The target was the bacterial small ribosomal subunit protein uS15: MVMTAAQKSQVIEEHKKHEGDTGSPEVQVALLTARIEYLTGHFKTHTKDYHSRTGLLKLVGQRRKLLNYLKKVDVQRYRDLIAKLGIRK

The starting design was an 89-residue minibinder: HLSKEERKRLKDALDEILKGIFKIALKAADADGDGVFERATALFVKYVAVDGGEPDQADVDEGRKDLDELIKAFEEHLEEEAAAEALNQ

Co-folded model of the target and the binder:
Amino acid sequence: MVMTAAQKSQVIEEHKKHEGDTGSPEVQVALLTARIEYLTGHFKTHTKDYHSRTGLLKLVGQRRKLLNYLKKVDVQRYRDLIAKLGIRK
Amino acid sequence: HLSKEERKRLKDALDEILKGIFKIALKAADADGDGVFERATALFVKYVAVDGGEPDQADVDEGRKDLDELIKAFEEHLEEEAAAEALNQ
Repeated sequence: MVMTAAQKSQVIEEHKKHEGDTGSPEVQVALLTARIEYLTGHFKTHTKDYHSRTGLLKLVGQRRKLLNYLKKVDVQRYRDLIAKLGIRK
Repeated sequence: HLSKEERKRLKDALDEILKGIFKIALKAADADGDGVFERATALFVKYVAVDGGEPDQADVDEGRKDLDELIKAFEEHLEEEAAAEALNQ
């Protein structure tokens, strides 16, 4: 995982619901999505790193739980987030 | 007592099985296939462990069978979603 502090701050800034927001479902999903995208690119050049692929599936599972939660409590926030991130079309 | 050539062939076959399982896991995550995603993830973990040892032909045969069943389960999930969508008109 090579996401830098600057990269994390950029993701938080783009998805925060208010100043100081570092824990909302939107921020957490966005951070997981960035990590998933990085690991997906990693596997294009490291095709036999199966332990890292297990980790990727764990991240995907965590993101699915947060997205399902968000959809349950606020469908419009869910729809806005998946459109913004280009996931779960 | 397997030769080096036979071990490589079996590992290569298992690699292809792992790629197939991983692909289904990602597709199921995108298709709201929670049950299929969980099953695919469990199978991936199982066959990563098998790959880390010295797999034999029986391991590869079982892996191929498990992958075929997973594909069928995913196809059934997609058919169920399509049928449910048609009923919501």

The site ran along a helical stretch of the target, with L56, L57, V60 and G61 forming a nonpolar patch. Y50, R53 and T54 lay at one end, near loop residue K48, and R64 and N68 at the other. The binder faced it with its first two helices and the loop between them. Every structure and outcome here was computed, and none was measured in an assay. Each design was compared with its parent, the best design up to then.

The first design swapped L to G at position 26, and the predicted call was worse. In the parent, this first-helix leucine only grazed target L57 and V60. The variant could not be placed reliably, but glycine removes the side chain and favors helix poorly, so the cost may have been in the binder's own structure.

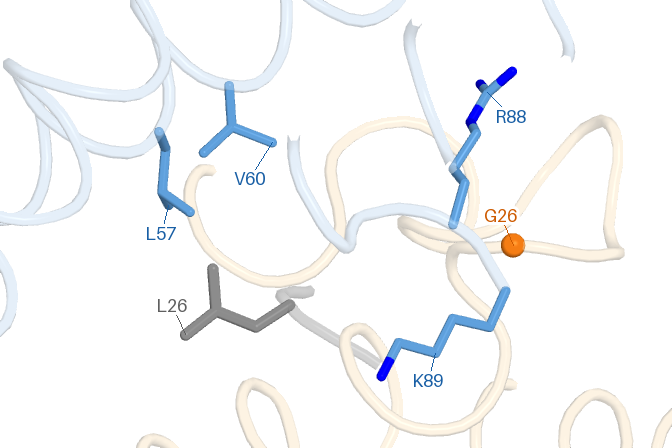
L to G at position 26, laid onto the parent's pose near target L57 and V60, with the old side chain gray, the new one orange and target residues blue. Dashes in these pictures mark polar contacts in a single prediction; the text counts only contacts that most of the models share.

Next came A to D at position 29, which appeared in the model to impair binding severely. The first-helix alanine had rested against target R64. An acid beside an arginine sounds reasonable, but no dependable pose emerged; perhaps there was too little room for a carboxylate and its water.

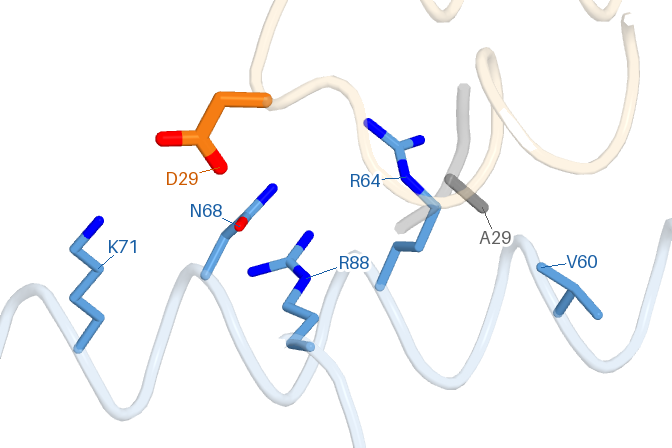
A to D at position 29, laid onto the parent's pose near target V60, R64 and N68.

The variant with L to V at position 18 was judged worse in predicted binding. The leucine, in the first helix, had leaned on target Y50. The new pose was uncertain, but the shorter, beta-branched valine plausibly reached the ring less well and suited the helix less.

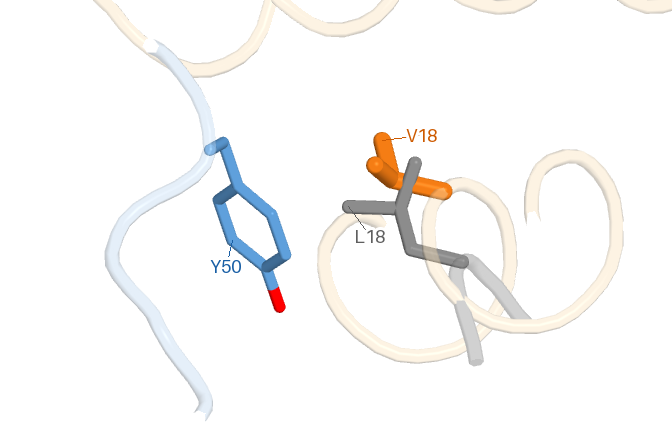
L to V at position 18, beside target Y50.

With D to Q at position 34, the binder was predicted to bind far less tightly. This second-helix aspartate had lain against target R64 and formed a salt bridge with it. Glutamine keeps polarity but gives up the charge, a possible cause, though there was no trustworthy pose to check.

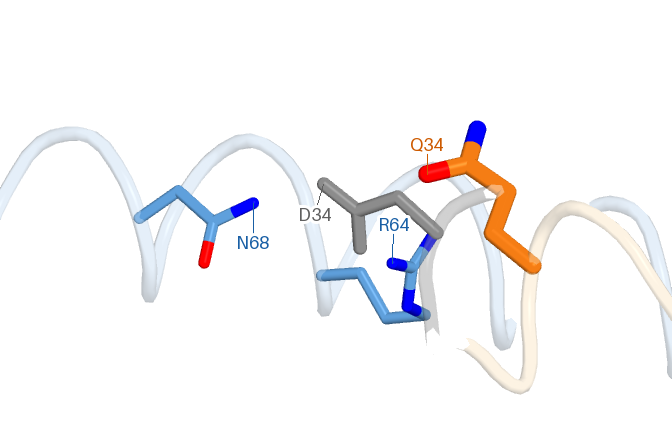
D to Q at position 34, laid onto the parent's pose near target R64 and N68.

The binder with F to Y at position 44 was a comparable hit to the parent in the prediction. From the second helix, the phenylalanine had touched target Y50, R53, T54 and L57, while tyrosine kept only R53 and L57. The contacts it gave up were apparently dispensable.

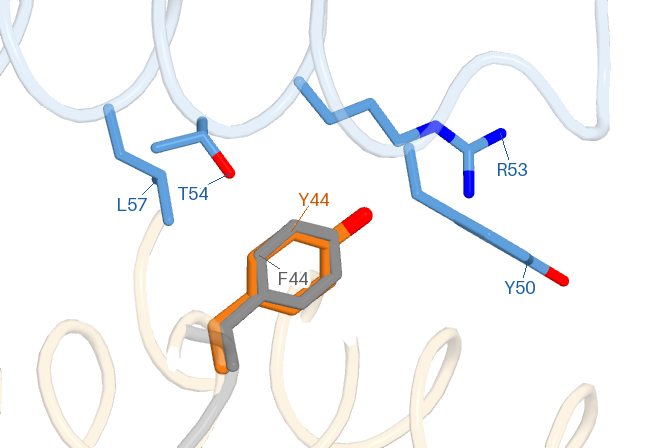
F to Y at position 44, among target Y50, R53, T54 and L57.

When it came to L to N at position 26, predicted binding got much worse. The leucine's light touch on target L57 and V60 hardly explained so large a loss, and the variant's placement was unreliable. Asparagine, like glycine, is a poor helix former and offers little nonpolar surface, suggesting that leucine had a supporting structural role.

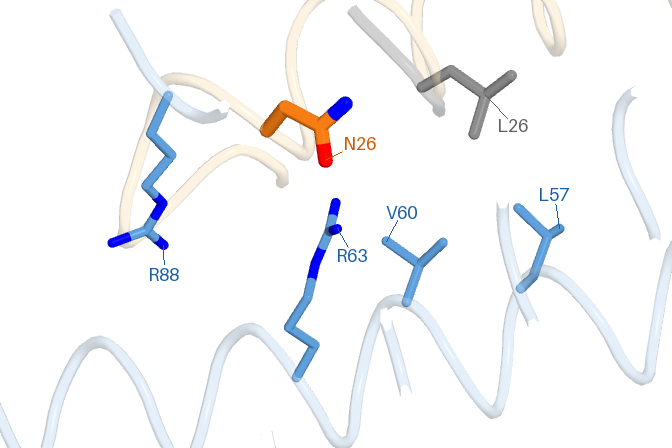
L to N at position 26, laid onto the parent's pose near target L57 and V60.

For D to L at position 34, the computed call was far worse. Leucine could not reproduce the aspartate's salt bridge to target R64, and the model settled on no clear arrangement. Together with the glutamine result, this suggested a preference for a short, acidic side chain.

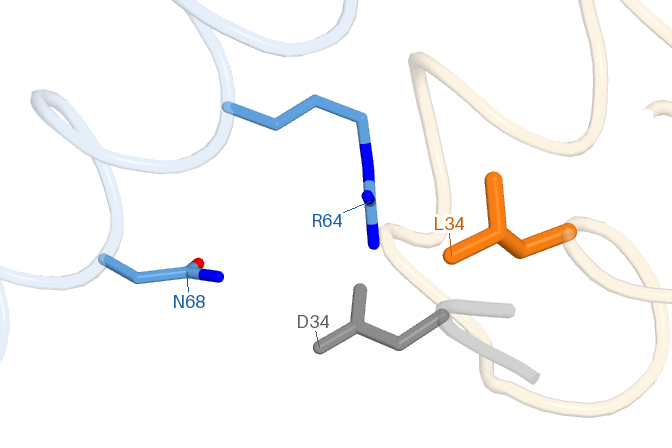
D to L at position 34, laid onto the parent's pose near target R64 and N68.

Two swaps were then modeled together, F to R at position 22 and A to F at position 29, and they appeared to impair binding badly. The binder's F22, in the first helix, had covered target R53, L56 and L57, while its A29 met target R64. Arginine could have been repelled by R53, or the new ring could have crowded R64. Neither could be singled out, and the pose was uncertain.

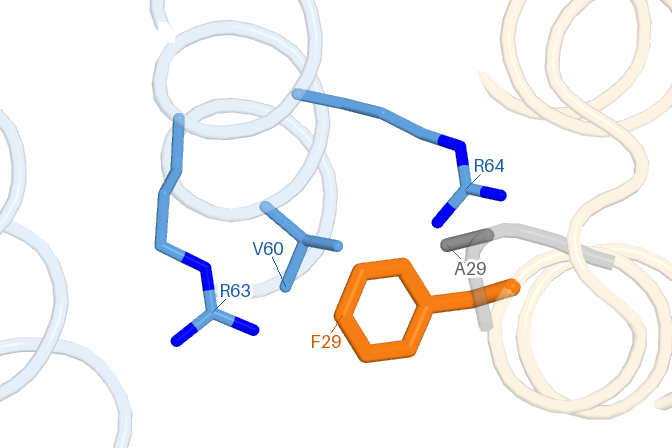
A to F at position 29, near target V60, R63 and R64.

The variant with F to V at position 22 and F to W at position 37 was judged far worse in predicted binding. The binder's F37, in the second helix, had lain across target L57, V60, G61 and R64, adjoining the area under its F22. Shrinking one side chain while enlarging the other may have spoiled the fit, but no reliable complex emerged, and the blame could not be divided.

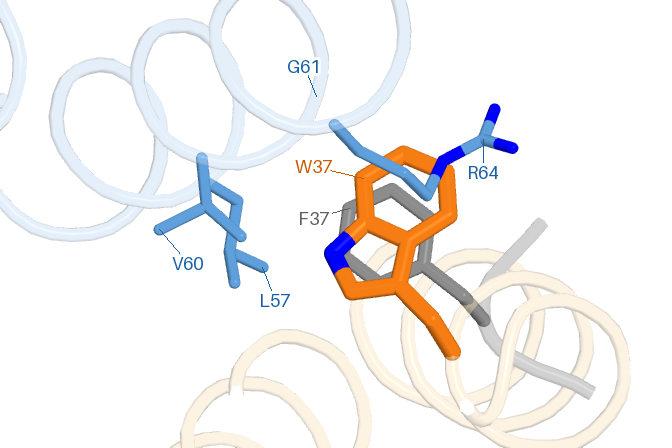
F to W at position 37, over target L57, V60, G61 and R64.

With F to H at position 37, the binder was expected to bind about as tightly. Histidine kept contact with target V60 and G61, left R64, and traded packing against L57 for a hydrogen bond to its backbone. Meanwhile the binder's L26 settled against target L57, and its loop residue D32 paired with target R64. A flat ring seemed to suit the surface over the glycine even when polar.

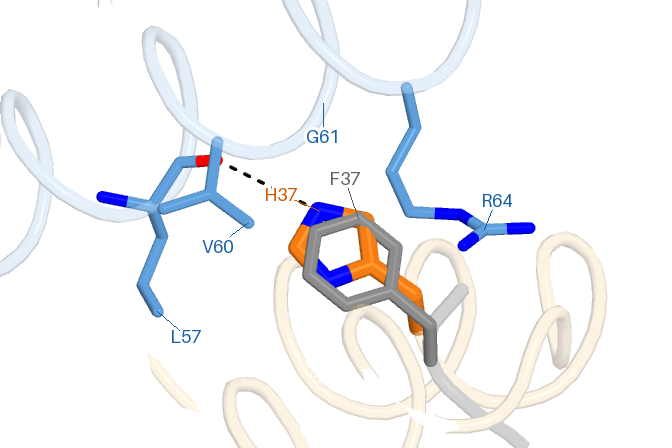
F to H at position 37, over target L57, V60, G61 and R64.

The binder with D to M at position 15 and D to H at position 34 was a much weaker predicted hit than the parent. Its D15, in the first helix, had formed a salt bridge with target K48 and both touched and hydrogen-bonded to target Y50; its D34 had paired with target R64. Removing an acid at each end of a basic site was a plausible cause, though the pose was unresolved and the effects inseparable.

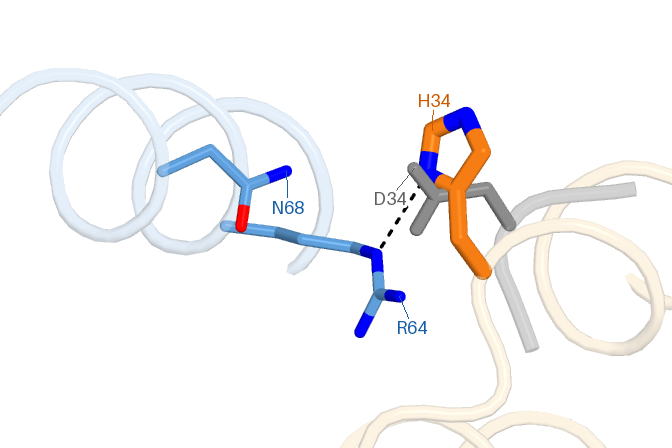
D to H at position 34, near target R64 and N68.

As for D to W at position 15, predicted binding got much worse. No convincing pose was found, but tryptophan could not replace the salt bridge to target K48 and was an unlikely mimic of the hydrogen bond to target Y50. This single swap suggested that the aspartate mattered in its own right.

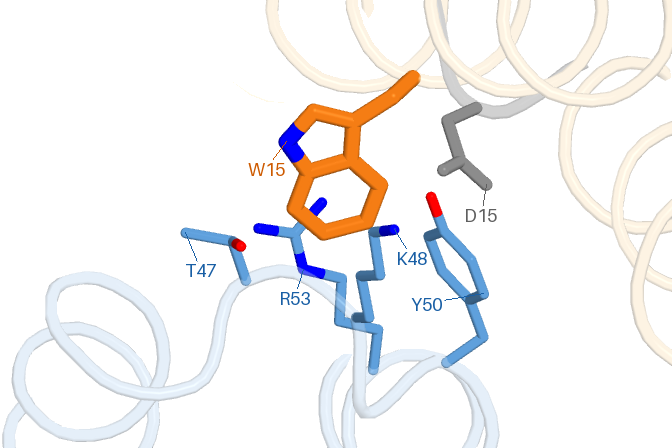
D to W at position 15, laid onto the parent's pose near target K48 and Y50.

For K to M at position 19, the predicted call was better. The first-helix lysine had made no steady target contact, whereas methionine lay against target R53. An uncharged chain can nestle along an arginine without repulsion, which probably helped. Target R64 also changed partners, from the binder's D34 to its E38, so the D34 salt bridge was not required in every pose. This design became the parent.

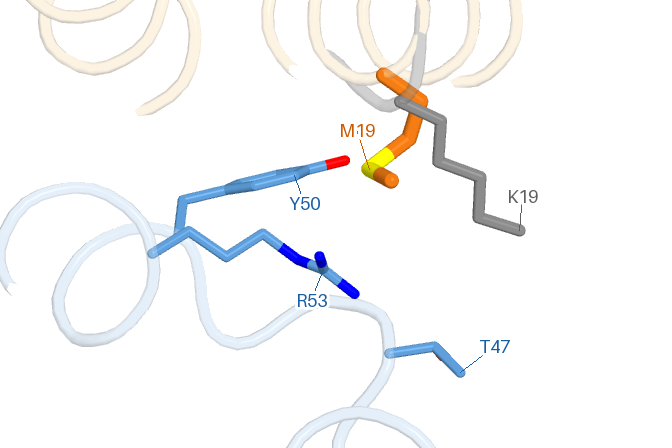
K to M at position 19, near target T47, Y50 and R53.

Modeled on that background, F to D at position 22 appeared to impair binding. Aspartate stayed against target R53 and made a salt bridge with it, but lost the ring's contacts with target L56 and L57. The binder's M19 also came off R53, while its D34 took target R64 back from E38 and hydrogen-bonded to target N68. The new polar contacts apparently did not repay the lost nonpolar cover.

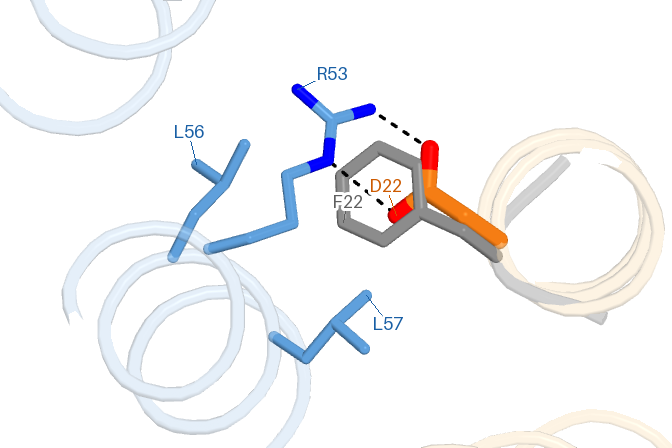
F to D at position 22, beside target R53, L56 and L57.

The variant with D to Y at position 51 was judged better in predicted binding. The second-helix aspartate had only brushed target Y50, while tyrosine packed against it, probably helped by its broad aromatic face. At the far end, the binder's A29 backbone gained a hydrogen bond to target R88, which may also have contributed. This became the parent, carrying M19 and Y51.

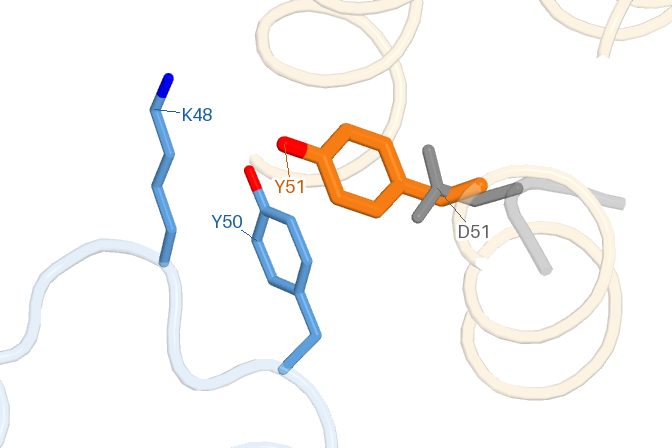
D to Y at position 51, near target K48 and Y50.

With D to W at position 30, the binder was predicted to bind about as tightly. The first-helix aspartate had touched target R88, and tryptophan spread over I87, R88 and K89 at the target's C-terminus. The binder's A29 backbone switched from target R88 to R64, and its D32 and D34 replaced E38 as that arginine's partners. More contact brought no clear gain, perhaps because a chain end is mobile, and the swap was not kept.

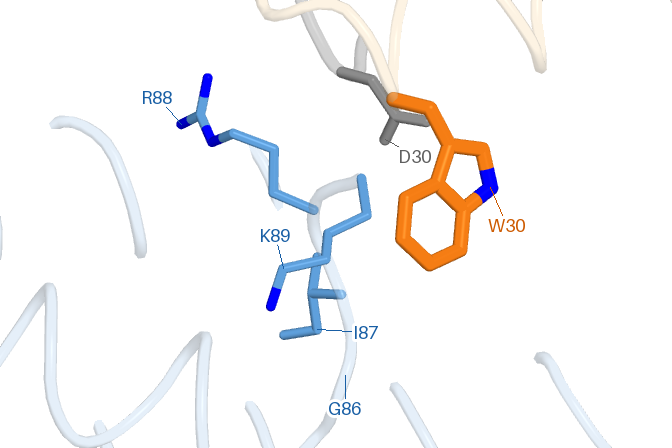
D to W at position 30, beside target I87, R88 and K89.

The binder with F to A at position 44 was a comparable predicted hit to the parent. The ring had met target Y50, R53 and L57, while alanine only skimmed T54 and L57. The binder's F22 left target L56 and picked up Y50 and T54, and its L26 closed onto target L57, so neighbors may have compensated. As with tyrosine, the position looked tolerant, and the parent stayed.

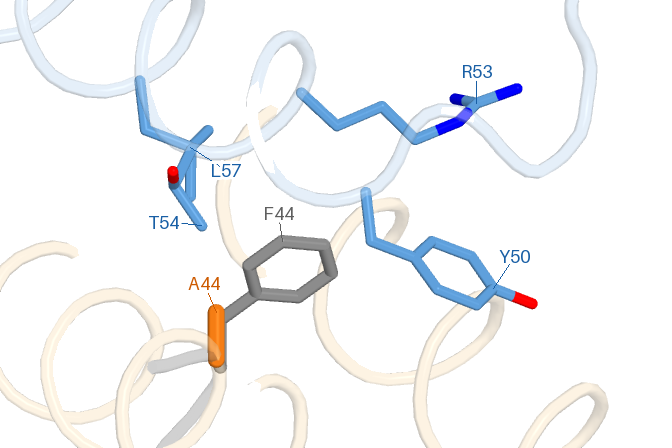
F to A at position 44, among target Y50, R53, T54 and L57.

When it came to F to H at position 22 with E to M at position 38, predicted binding got better. Histidine gave up target L56 but stayed against R53 and L57, and hydrogen-bonded to both the side chain and backbone of R53. Methionine, in the second helix, lost the glutamate's salt bridge to target R64 and made no steady contact. The binder's D32 and D34 paired with R64 instead, and its L26 met target L57, although its F37 left R64 and its A29 lost the bond to target R88. A polar ring plausibly suited this boundary between arginine and leucine, but neither swap was tried alone, so they shared the credit.

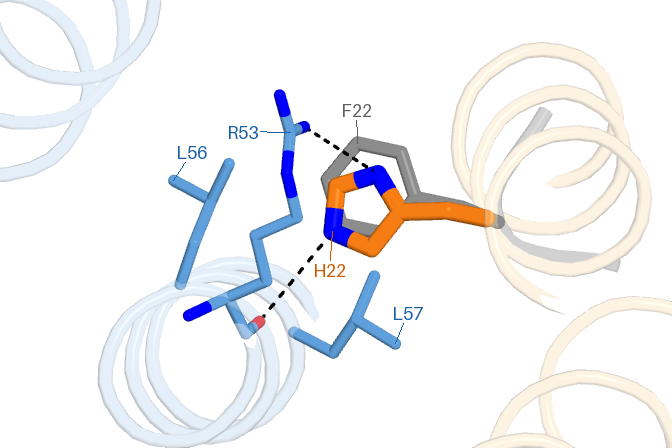
F to H at position 22, beside target R53, L56 and L57.

That design, carrying M19, H22, M38 and Y51, was the best overall, with a confidently modeled interface and predicted binding far better than the start: HLSKEERKRLKDALDEILMGIHKIALKAADADGDGVFMRATALFVKYVAVYGGEPDQADVDEGRKDLDELIKAFEEHLEEEAAAEALNQ

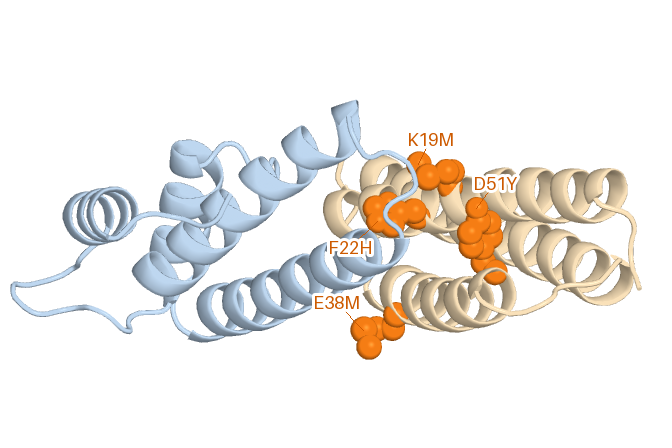
The final complex, with the target pale blue, the binder pale orange and side chains that differ from the start as orange spheres.

The predictions favored a binder that covered the target's nonpolar patch and offered acids to the basic residues at either end. On the binder, that meant aspartate at 15 for target K48 and Y50, and aspartate at 34, joined by D32, near target R64. Around target Y50 they favored leucine at 18 and tyrosine at 51, and against target R53, methionine over lysine at 19.

In the middle, they favored flat rings at binder positions 22 and 37, with histidine workable at either, though at 22 it was seen only alongside M38. Leucine at 26 and a small alanine at 29 were worth keeping. Position 44 was forgiving, and extra bulk at 30 brought no clear benefit. The swaps to avoid, by these predictions, were removing the acids at 15 or 34, shortening 18, putting poor helix formers at 26, charging 29, and trading the ring at 22 for a salt bridge.